How can a small helical protein grip a surface where greasy side chains lie among charged ones? Burying a hydrocarbon is favorable, but burying a charge without a partner is costly. The helical site on our target, an AAA family ATPase from the Terrabacteria group, poses this problem. All structures and binding outcomes here are computed rather than measured, and may be mistaken.

Target: MGIINAINRKALINKFLFQGPPGTGKTESAKQIARILNRDLFIIDSNNIIDSHLGQTGKNISELFAAINNISLPEKVIICFDEIDALALERVDQKDVREMGRVTTSILKALDNLNENIILIATTNLFKHFDRALSRRFDLVLNFNRYQRQDLIDISEIILNINS

Starting binder, 91 residues: SKYEKILKELDRLYIELTDDPNVDLEEIIERVKKLIEFLPDSDDKEAIKEFMEEVEETDDSEEKVDDLEVVLLILIAFFSKLIEEEEKENQ

Computed backbone of the complex, before any changes:
Amino acid sequence: MGIINAINRKALINKFLFQGPPGTGKTESAKQIARILNRDLFIIDSNNIIDSHLGQTGKNISELFAAINNISLPEKVIICFDEIDALALERVDQKDVREMGRVTTSILKALDNLNENIILIATTNLFKHFDRALSRRFDLVLNFNRYQRQDLIDISEIILNINS
Amino acid sequence: SKYEKILKELDRLYIELTDDPNVDLEEIIERVKKLIEFLPDSDDKEAIKEFMEEVEETDDSEEKVDDLEVVLLILIAFFSKLIEEEEKENQ
């Protein structure tokens, strides 16, 4: 009921955050939602973005989201950003604090500027202190302790109603 | 421990920055600068101080808020790690 009421306010809902411990099916749920909605799924693995060259990880993020925002059929796409919190805060042990700041800034700005017709699903493993910053950028936050098939159907129906 | 008190103050500052439309940015900056001094001496502490100098020199209020948010997140992460290291050493 609360989700249906949010949709009826004509608010665009295109950014979803899946929170939960590892192994709770967050990435698999994104795959199933894409199948139900008949959308092309693109999975961004945080490990594939990371680059050892100084400054390059932040540029990789900016370039990736620029390409995403230029997708020709944005309504046919779901972007899954897997383990989005790992990029910024798992790197606390990095040698360059300014690079950590640039990566974090790039992530938050990319979320703020995402094309409204693209559905983005991000997953996080509940890094406590970063979750508040992420939650503010997402339209809907779902907590995964144990997902059920009906929950996936319910989410998919909400997404279909937004796009109808 | 003193790191726990610092982390609580950082959480308060983060909430003030993000949720209070009437926030005094200069007052938040001065409180953050005091909290930075509690980090152990390191290249990371120096880098954070340099980042804060750039935040202070930023003229655009929205950009200043964005950068300050990032500094607070970095500090929260560093002090959280210091607390974890203390807990491992005391076990």
């Amino acid at each position: 009921m609360g989700i249906i009421n949010a949709i009826n306010r004509k608010a665009l809902i295109n950014k979803f955050l899946f929170q939960g411990p590892p192994g709770t099916g967050k990435t698999e749920s994104a795959k199933q939602i894409a199948r139900i909605l008949n959308r092309d799924l693109f999975i961004i693995d945080s490990n594939n973005i990371i680059d050892s060259h100084l400054g390059q990880t932040g540029k990789n993020i900016s370039e990736l989201f620029a390409a995403i925002n230029n997708i020709s059929l944005p309504e046919k796409v779901i972007i899954c950003f897997d383990e989005i919190d790992a990029l910024a805060l798992e790197r606390v042990d990095q040698k360059d604090v300014r690079e950590m700041g640039r990566v974090t800034t790039s992530i938050l700005k990319a979320l703020d500027n995402l094309n409204e017709n693209i559905i983005l699903i991000a997953t996080t493993n509940l890094f406590k202190h970063f979750d508040r910053a992420l939650s503010r950028r997402f339209d809907l936050v779902l907590n995964f302790n144990r997902y059920q098939r009906q929950d996936l159907i319910d989410i998919s129906e909400i997404i279909l109603n937004i796009n109808s | 421990s003193k790191y726990e008190k610092i982390l609580k103050e950082l959480d308060r500052l983060y909430i003030e920055l993000t949720d209070d439309p009437n926030v005094d940015l200069e007052e938040i900056i001065e409180r953050v600068k005091k909290l930075i001094e509690f980090l152990p001496d390191s290249d990371d502490k120096e880098a954070i101080k340099e980042f804060m100098e750039e935040v202070e020199e930023t003229d655009d209020s929205e950009e200043k808020v964005d950068d300050l948010e990032v500094v607070l997140l970095i500090l929260i992460a560093f002090f959280s790690k210091l607390i974890e290291e203390e807990e491992k050493e005391n076990q």

Each mutant is built from the incumbent, the best design so far, and compared with it. Replaced residues belong to the binder, and the residues they contact belong to the target.

Problem: The starting binder has no reliable docked position, so its contacts are unknown. Evaluate arginine in place of Asp19 (helix 1) with valine in place of Ile83 (helix 4): better binder, worse, or equivalent?

Solution: A worse binder, by prediction. Its placement is also uncertain, so contacts offer no explanation.

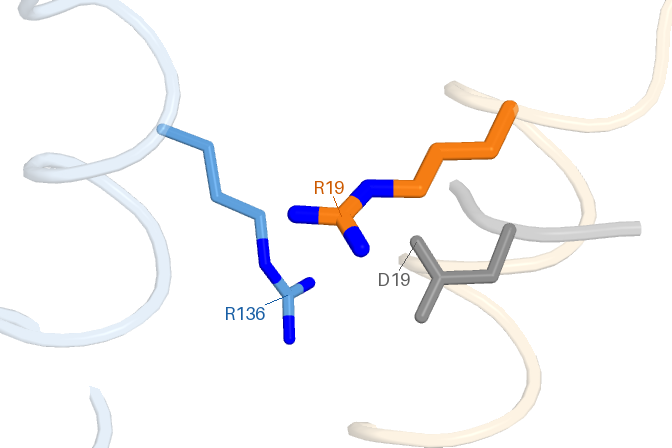
Arginine in place of Asp19 near target Arg136, with the old side chain gray, the new one orange and target residues blue. Dashes in these pictures mark polar contacts in a single prediction; the text follows the consensus of the predictions, so the two can differ.

Problem: Still without known contacts, assess whether glutamine in place of Asp19, with tryptophan in place of Glu54 (helix 3), damages binding.

Solution: It does; predicted binding suffers. Again no dependable pose shows why, and the starting binder stays.

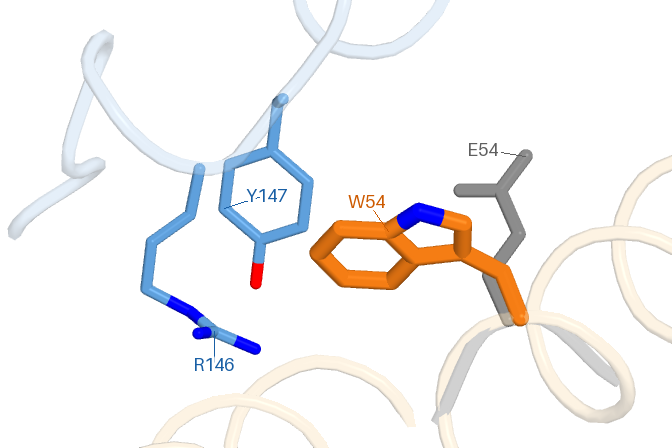
Tryptophan in place of Glu54, with the old binder laid onto the new pose, beside target Arg146 and Tyr147.

Problem: Ser61 and Ala77, both in helix 4, have no established partners either. Do isoleucine in place of Ser61 and tyrosine in place of Ala77 strengthen binding?

Solution: Yes, predicted binding strengthens, and both are kept. A credible pose appears, with Tyr77 against Leu89, Met100 and Phe127, while Ile61 makes no lasting contact. The ring plausibly fills a greasy patch beyond alanine's reach, though the replacements are not tested separately.

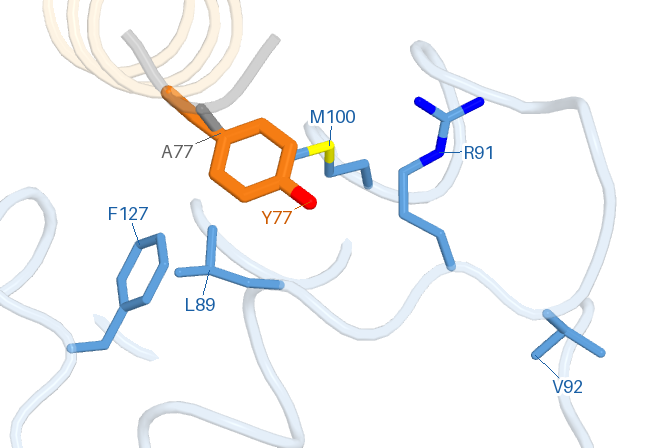
Tyrosine in place of Ala77, with target Leu89, Val92, Met100 and Phe127.

Problem: Thr18 in helix 1 rests against Arg136, with a backbone hydrogen bond between them. Would alanine in place of Thr18 be preferred?

Solution: No, the incumbent is predicted to bind better. The mutant's pose becomes uncertain. Alanine keeps the backbone, so the lost side-chain packing or helix-end support may be responsible.

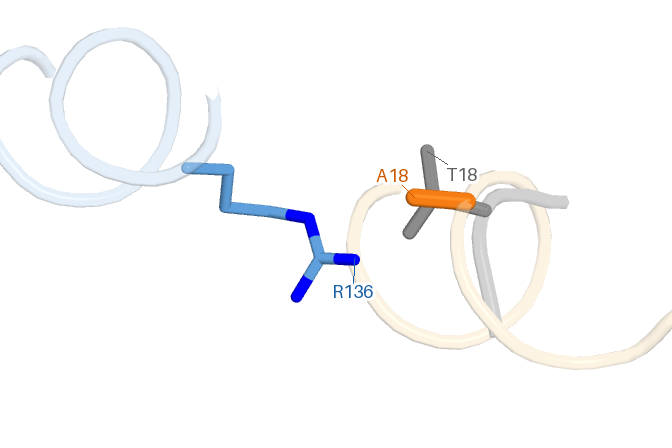
Alanine in place of Thr18, with target Arg136.

Problem: Glu54 forms a salt bridge with Arg98. Evaluate histidine in place of Glu54: better, worse, or equivalent?

Solution: About equivalent in the prediction, so the incumbent stays. His54 finds no consistent partner, suggesting that this bridge adds little here, perhaps because water competes for the charges.

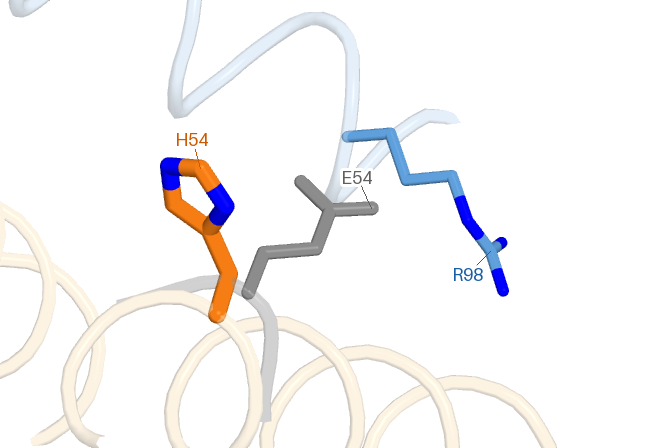
Histidine in place of Glu54, with target Arg98.

Problem: Tyr14 in helix 1 lies against Arg132, Ala133 and Arg136, and Glu69 in helix 4 pairs with Arg137. Assess whether glutamine in place of each damages binding.

Solution: It does; predicted binding suffers badly, and no trustworthy pose remains. A broad ring and a charge vanish together, so this mutant cannot apportion the blame.

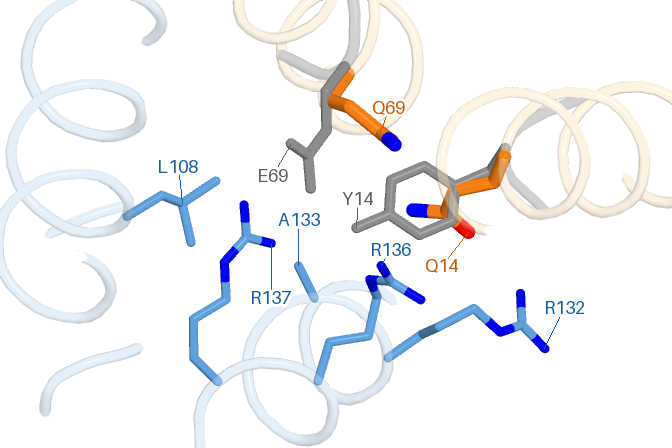
Glutamine in place of Tyr14 and Glu69, laid onto the earlier pose, with target Arg132, Ala133, Arg136 and Arg137.

Problem: Asp66 in helix 4 only grazes Lys109. Does tyrosine in place of Asp66 strengthen binding?

Solution: Yes, greatly, by prediction, and it is kept. Tyr66 lies against Leu108, Lys109 and Asp112 and hydrogen-bonds to Asp112. The ring probably covers hydrocarbon while its hydroxyl satisfies an acid that aspartate would repel. Binder Glu63 and Glu54 gain salt bridges to Lys109 and Arg102, although Ile48 leaves Val97 and Tyr77 leaves Met100.

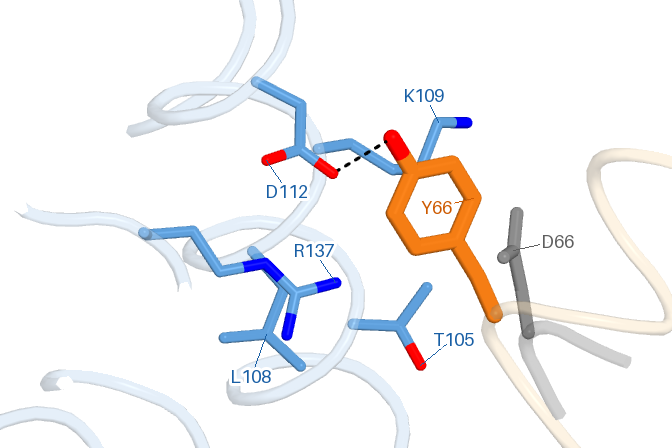
Tyrosine in place of Asp66, with target Leu108, Lys109 and Asp112.

Problem: Tyr66 has those contacts, while Glu89 in helix 4 has no regular partner. Would phenylalanine in place of Tyr66, with alanine in place of Glu89, be preferred?

Solution: No, the incumbent is expected to bind better. Phe66 touches Thr105, Leu108 and Lys109 but loses Asp112, and Ala89 stays unengaged. The missing hydroxyl is the likely cause, though binder Asp11 and Glu54 also lose salt bridges to Arg132 and Arg102.

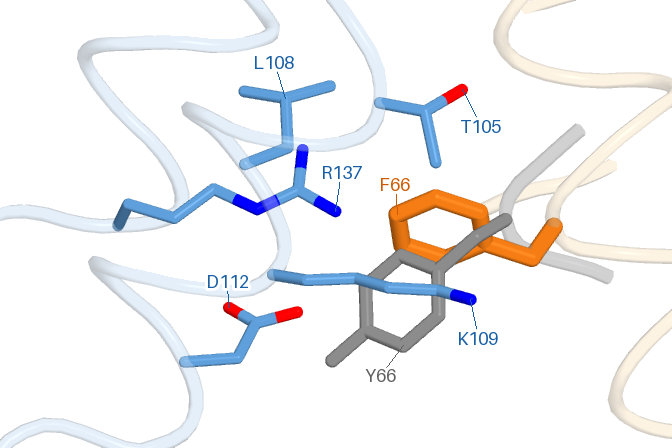
Phenylalanine in place of Tyr66, with target Thr105, Leu108, Lys109 and Asp112.

Problem: Tyr66 spans Leu108, Lys109 and Asp112, while Ile76 in helix 4 just brushes Arg132. Evaluate valine in place of Tyr66 with leucine in place of Ile76: better, worse, or equivalent?

Solution: A far worse binder, as modelled, with no reliable placement. Valine lacks both reach and hydroxyl, a plausible cause, but Leu76 may contribute.

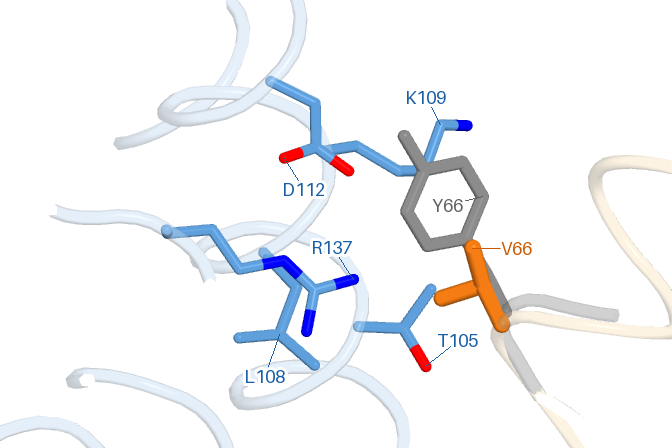
Valine in place of Tyr66, laid onto the earlier pose, with target Leu108, Lys109 and Asp112.

Problem: Phe51 in helix 3 sits on Gly101, and Glu69 now forms salt bridges with Arg136 and Arg137. Assess whether methionine in place of Phe51, with glutamine in place of Glu69, damages binding.

Solution: It doesn't; predicted binding improves greatly, and both are kept. Met51 lies along Arg98, and Gln69 hydrogen-bonds to Arg137. Binder Leu7 gains His129, and Tyr14 trades Arg132 for Ala133 and a hydrogen bond to Arg137, while Thr18 and Ala47 lose packing. The helices may seat better, but neither replacement earns sole credit. Since Gln69 is tolerated here, losing Tyr14 probably explains the earlier double-glutamine result.

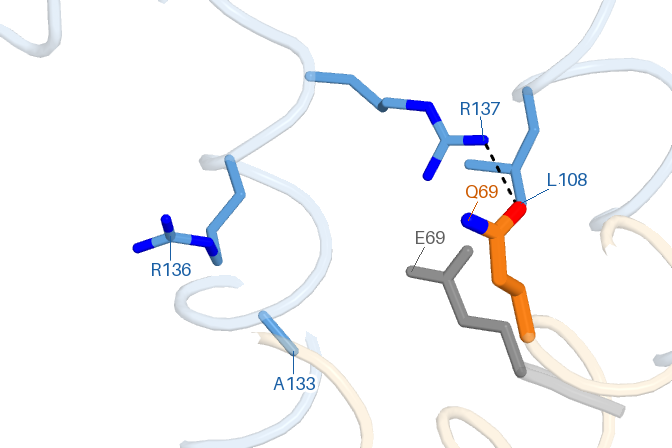
Glutamine in place of Glu69, with target Ala133, Arg136 and Arg137.

Problem: Tyr66 hydrogen-bonds to Asp112, and Gln69 to Arg137. Do aspartate in place of Tyr66 and methionine in place of Gln69 strengthen binding?

Solution: No, predicted binding gets much weaker. Asp66 holds nothing steadily, and Met69 scarcely reaches Arg137. Binder Tyr14 also loses its bond to Arg137, and Glu63 its bridge to Lys109. Removing the ring probably hurts, and methionine cannot match an amide's hydrogen bonding.

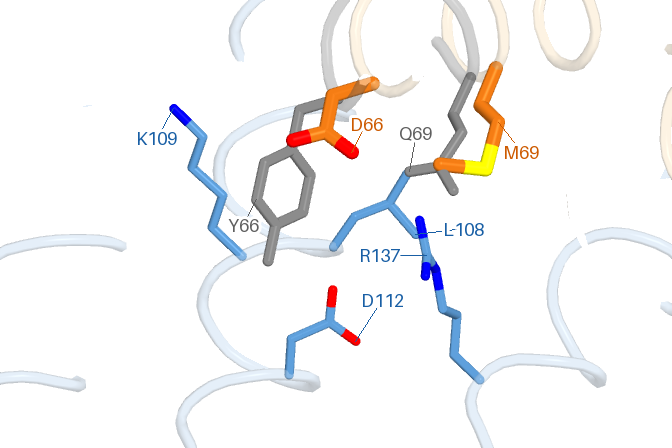
Aspartate in place of Tyr66 and methionine in place of Gln69, with target Lys109, Asp112 and Arg137.

Problem: Leu73 in helix 4 nestles among Leu108, Phe130 and Ala133. Would tyrosine in place of Leu73 be preferred?

Solution: No, the incumbent is predicted to bind far better. Tyr73 adds Thr104, Leu134 and a hydrogen bond to the backbone of Ala133. Yet binder Ser80 shifts from His129 to Phe127, and Glu84 loses its bridge to Lys128. The ring may be too bulky, displacing the helix despite its extra contacts.

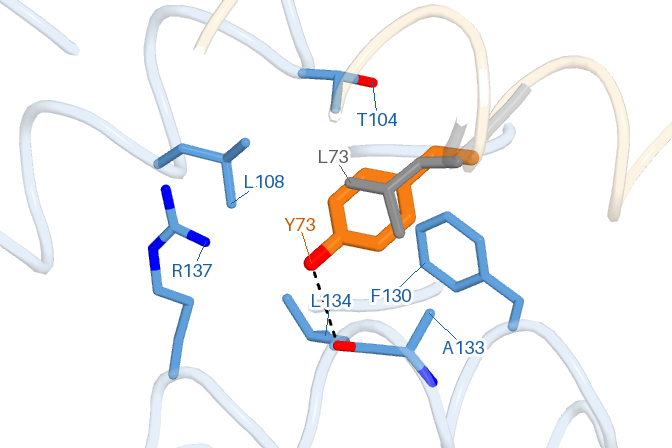
Tyrosine in place of Leu73, with target Thr104, Leu108, Phe130, Ala133 and Leu134.

Problem: Leu7 in helix 1 touches His129, and Glu63 in helix 4 pairs with Lys109. Evaluate isoleucine in place of Leu7 with aspartate in place of Glu63: better, worse, or equivalent?

Solution: A worse binder, by prediction. Both contacts survive, but binder Tyr77 loses Phe130 and Glu84 loses Lys128. Altered branching or a shorter acid may nudge the helices; local contacts leave the cause open.

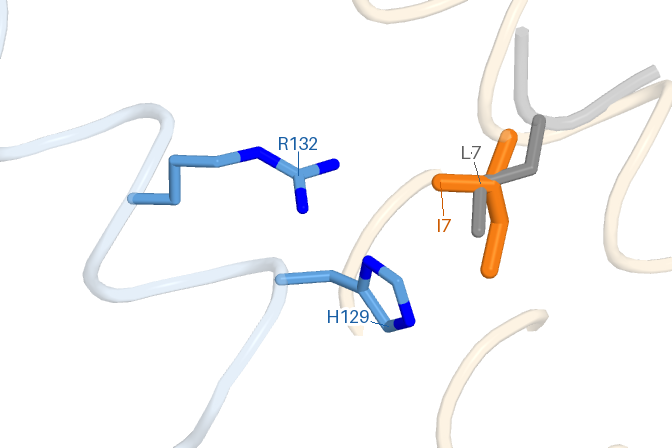
Isoleucine in place of Leu7, with target His129 and Arg132.

Problem: Asp19 now forms a salt bridge with Arg136. Assess whether serine in place of Asp19 damages binding.

Solution: It does; predicted binding suffers. Ser19 hardly meets Arg136, suggesting that the charge matters. The earlier arginine and glutamine mutants agree, although each carried another replacement and lacked a reliable pose.

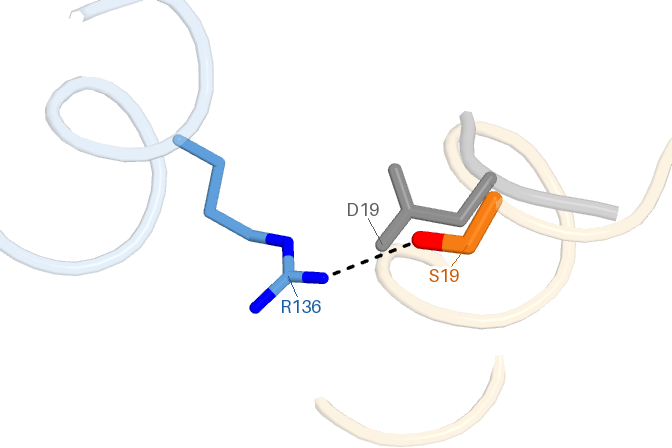
Serine in place of Asp19, with target Arg136.

Problem: Ala47 in helix 3 skims Val97 and Arg98, while Glu63 bridges to Lys109. Do valine in place of Ala47 and leucine in place of Glu63 strengthen binding?

Solution: No, predicted binding gets weaker. Val47 meets Val97, but Leu63 only grazes Lys109, and binder Met51 and Tyr77 lose Arg98 and Phe130. The new packing apparently cannot offset the lost bridge and neighboring contacts.

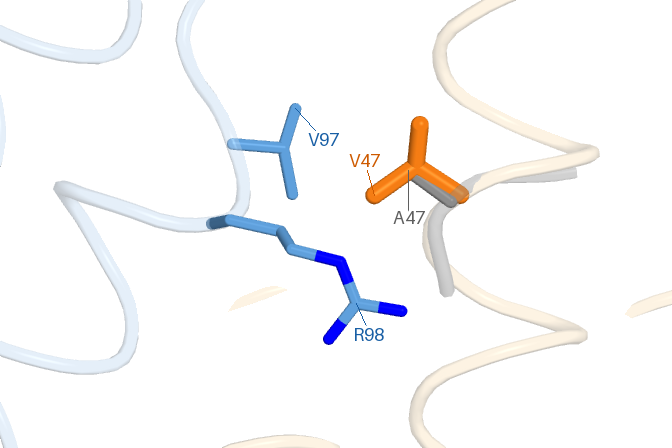
Valine in place of Ala47, with target Val97 and Arg98.

Problem: Leu7 rests on His129. Would histidine in place of Leu7 be preferred?

Solution: No, the incumbent is expected to bind far better. His7 still touches His129 and hydrogen-bonds to its backbone, but binder Ile76 loses His129 and Glu84 loses Lys128. A polar ring may disturb packing that leucine supports.

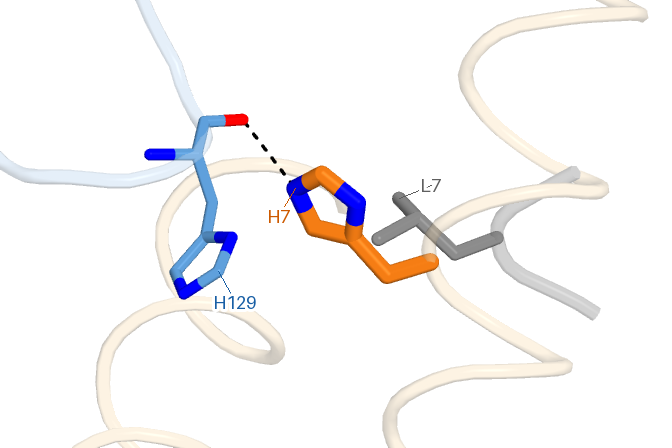
Histidine in place of Leu7, with target His129.

The best design carries Met51, Ile61, Tyr66, Gln69 and Tyr77. It has a confidently modelled interface and is predicted to bind far better than the start.

Final binder: SKYEKILKELDRLYIELTDDPNVDLEEIIERVKKLIEFLPDSDDKEAIKEMMEEVEETDDIEEKVYDLQVVLLILIYFFSKLIEEEEKENQ

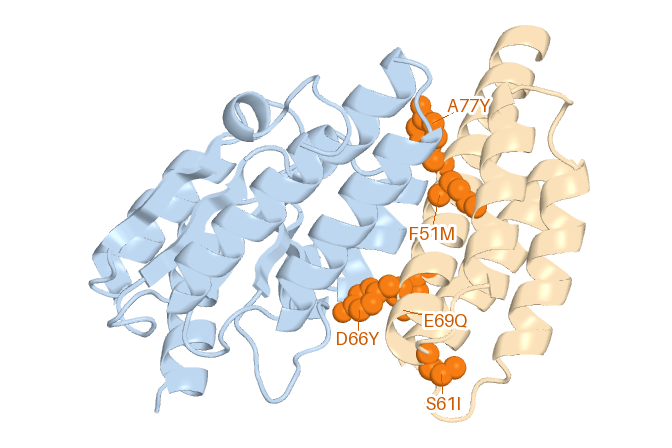
The final complex, with the target pale blue, the binder pale orange and side chains that differ from the start as orange spheres.

What does this target want? The predictions favor an interface centered on binder helix 4. The clearest preferences are tyrosine at 66, covering target Leu108 and Lys109 while bonding to Asp112, and leucine at 73, against Leu108, Phe130 and Ala133. With less direct evidence, they favor Tyr77 on the target's Leu89, Val92, Met100 and Phe130 patch, and Gln69 facing Arg137.

On the flanks, they favor binder Leu7 against His129, Tyr14 beside Arg136 and Arg137, and Met51 along Arg98, with acids at 19 and probably 63 for target Arg136 and Lys109. They argue against shrinking Thr18 or Tyr66, putting tyrosine at 73 or histidine at 7, and assuming that an added hydrogen bond repays disturbed packing nearby.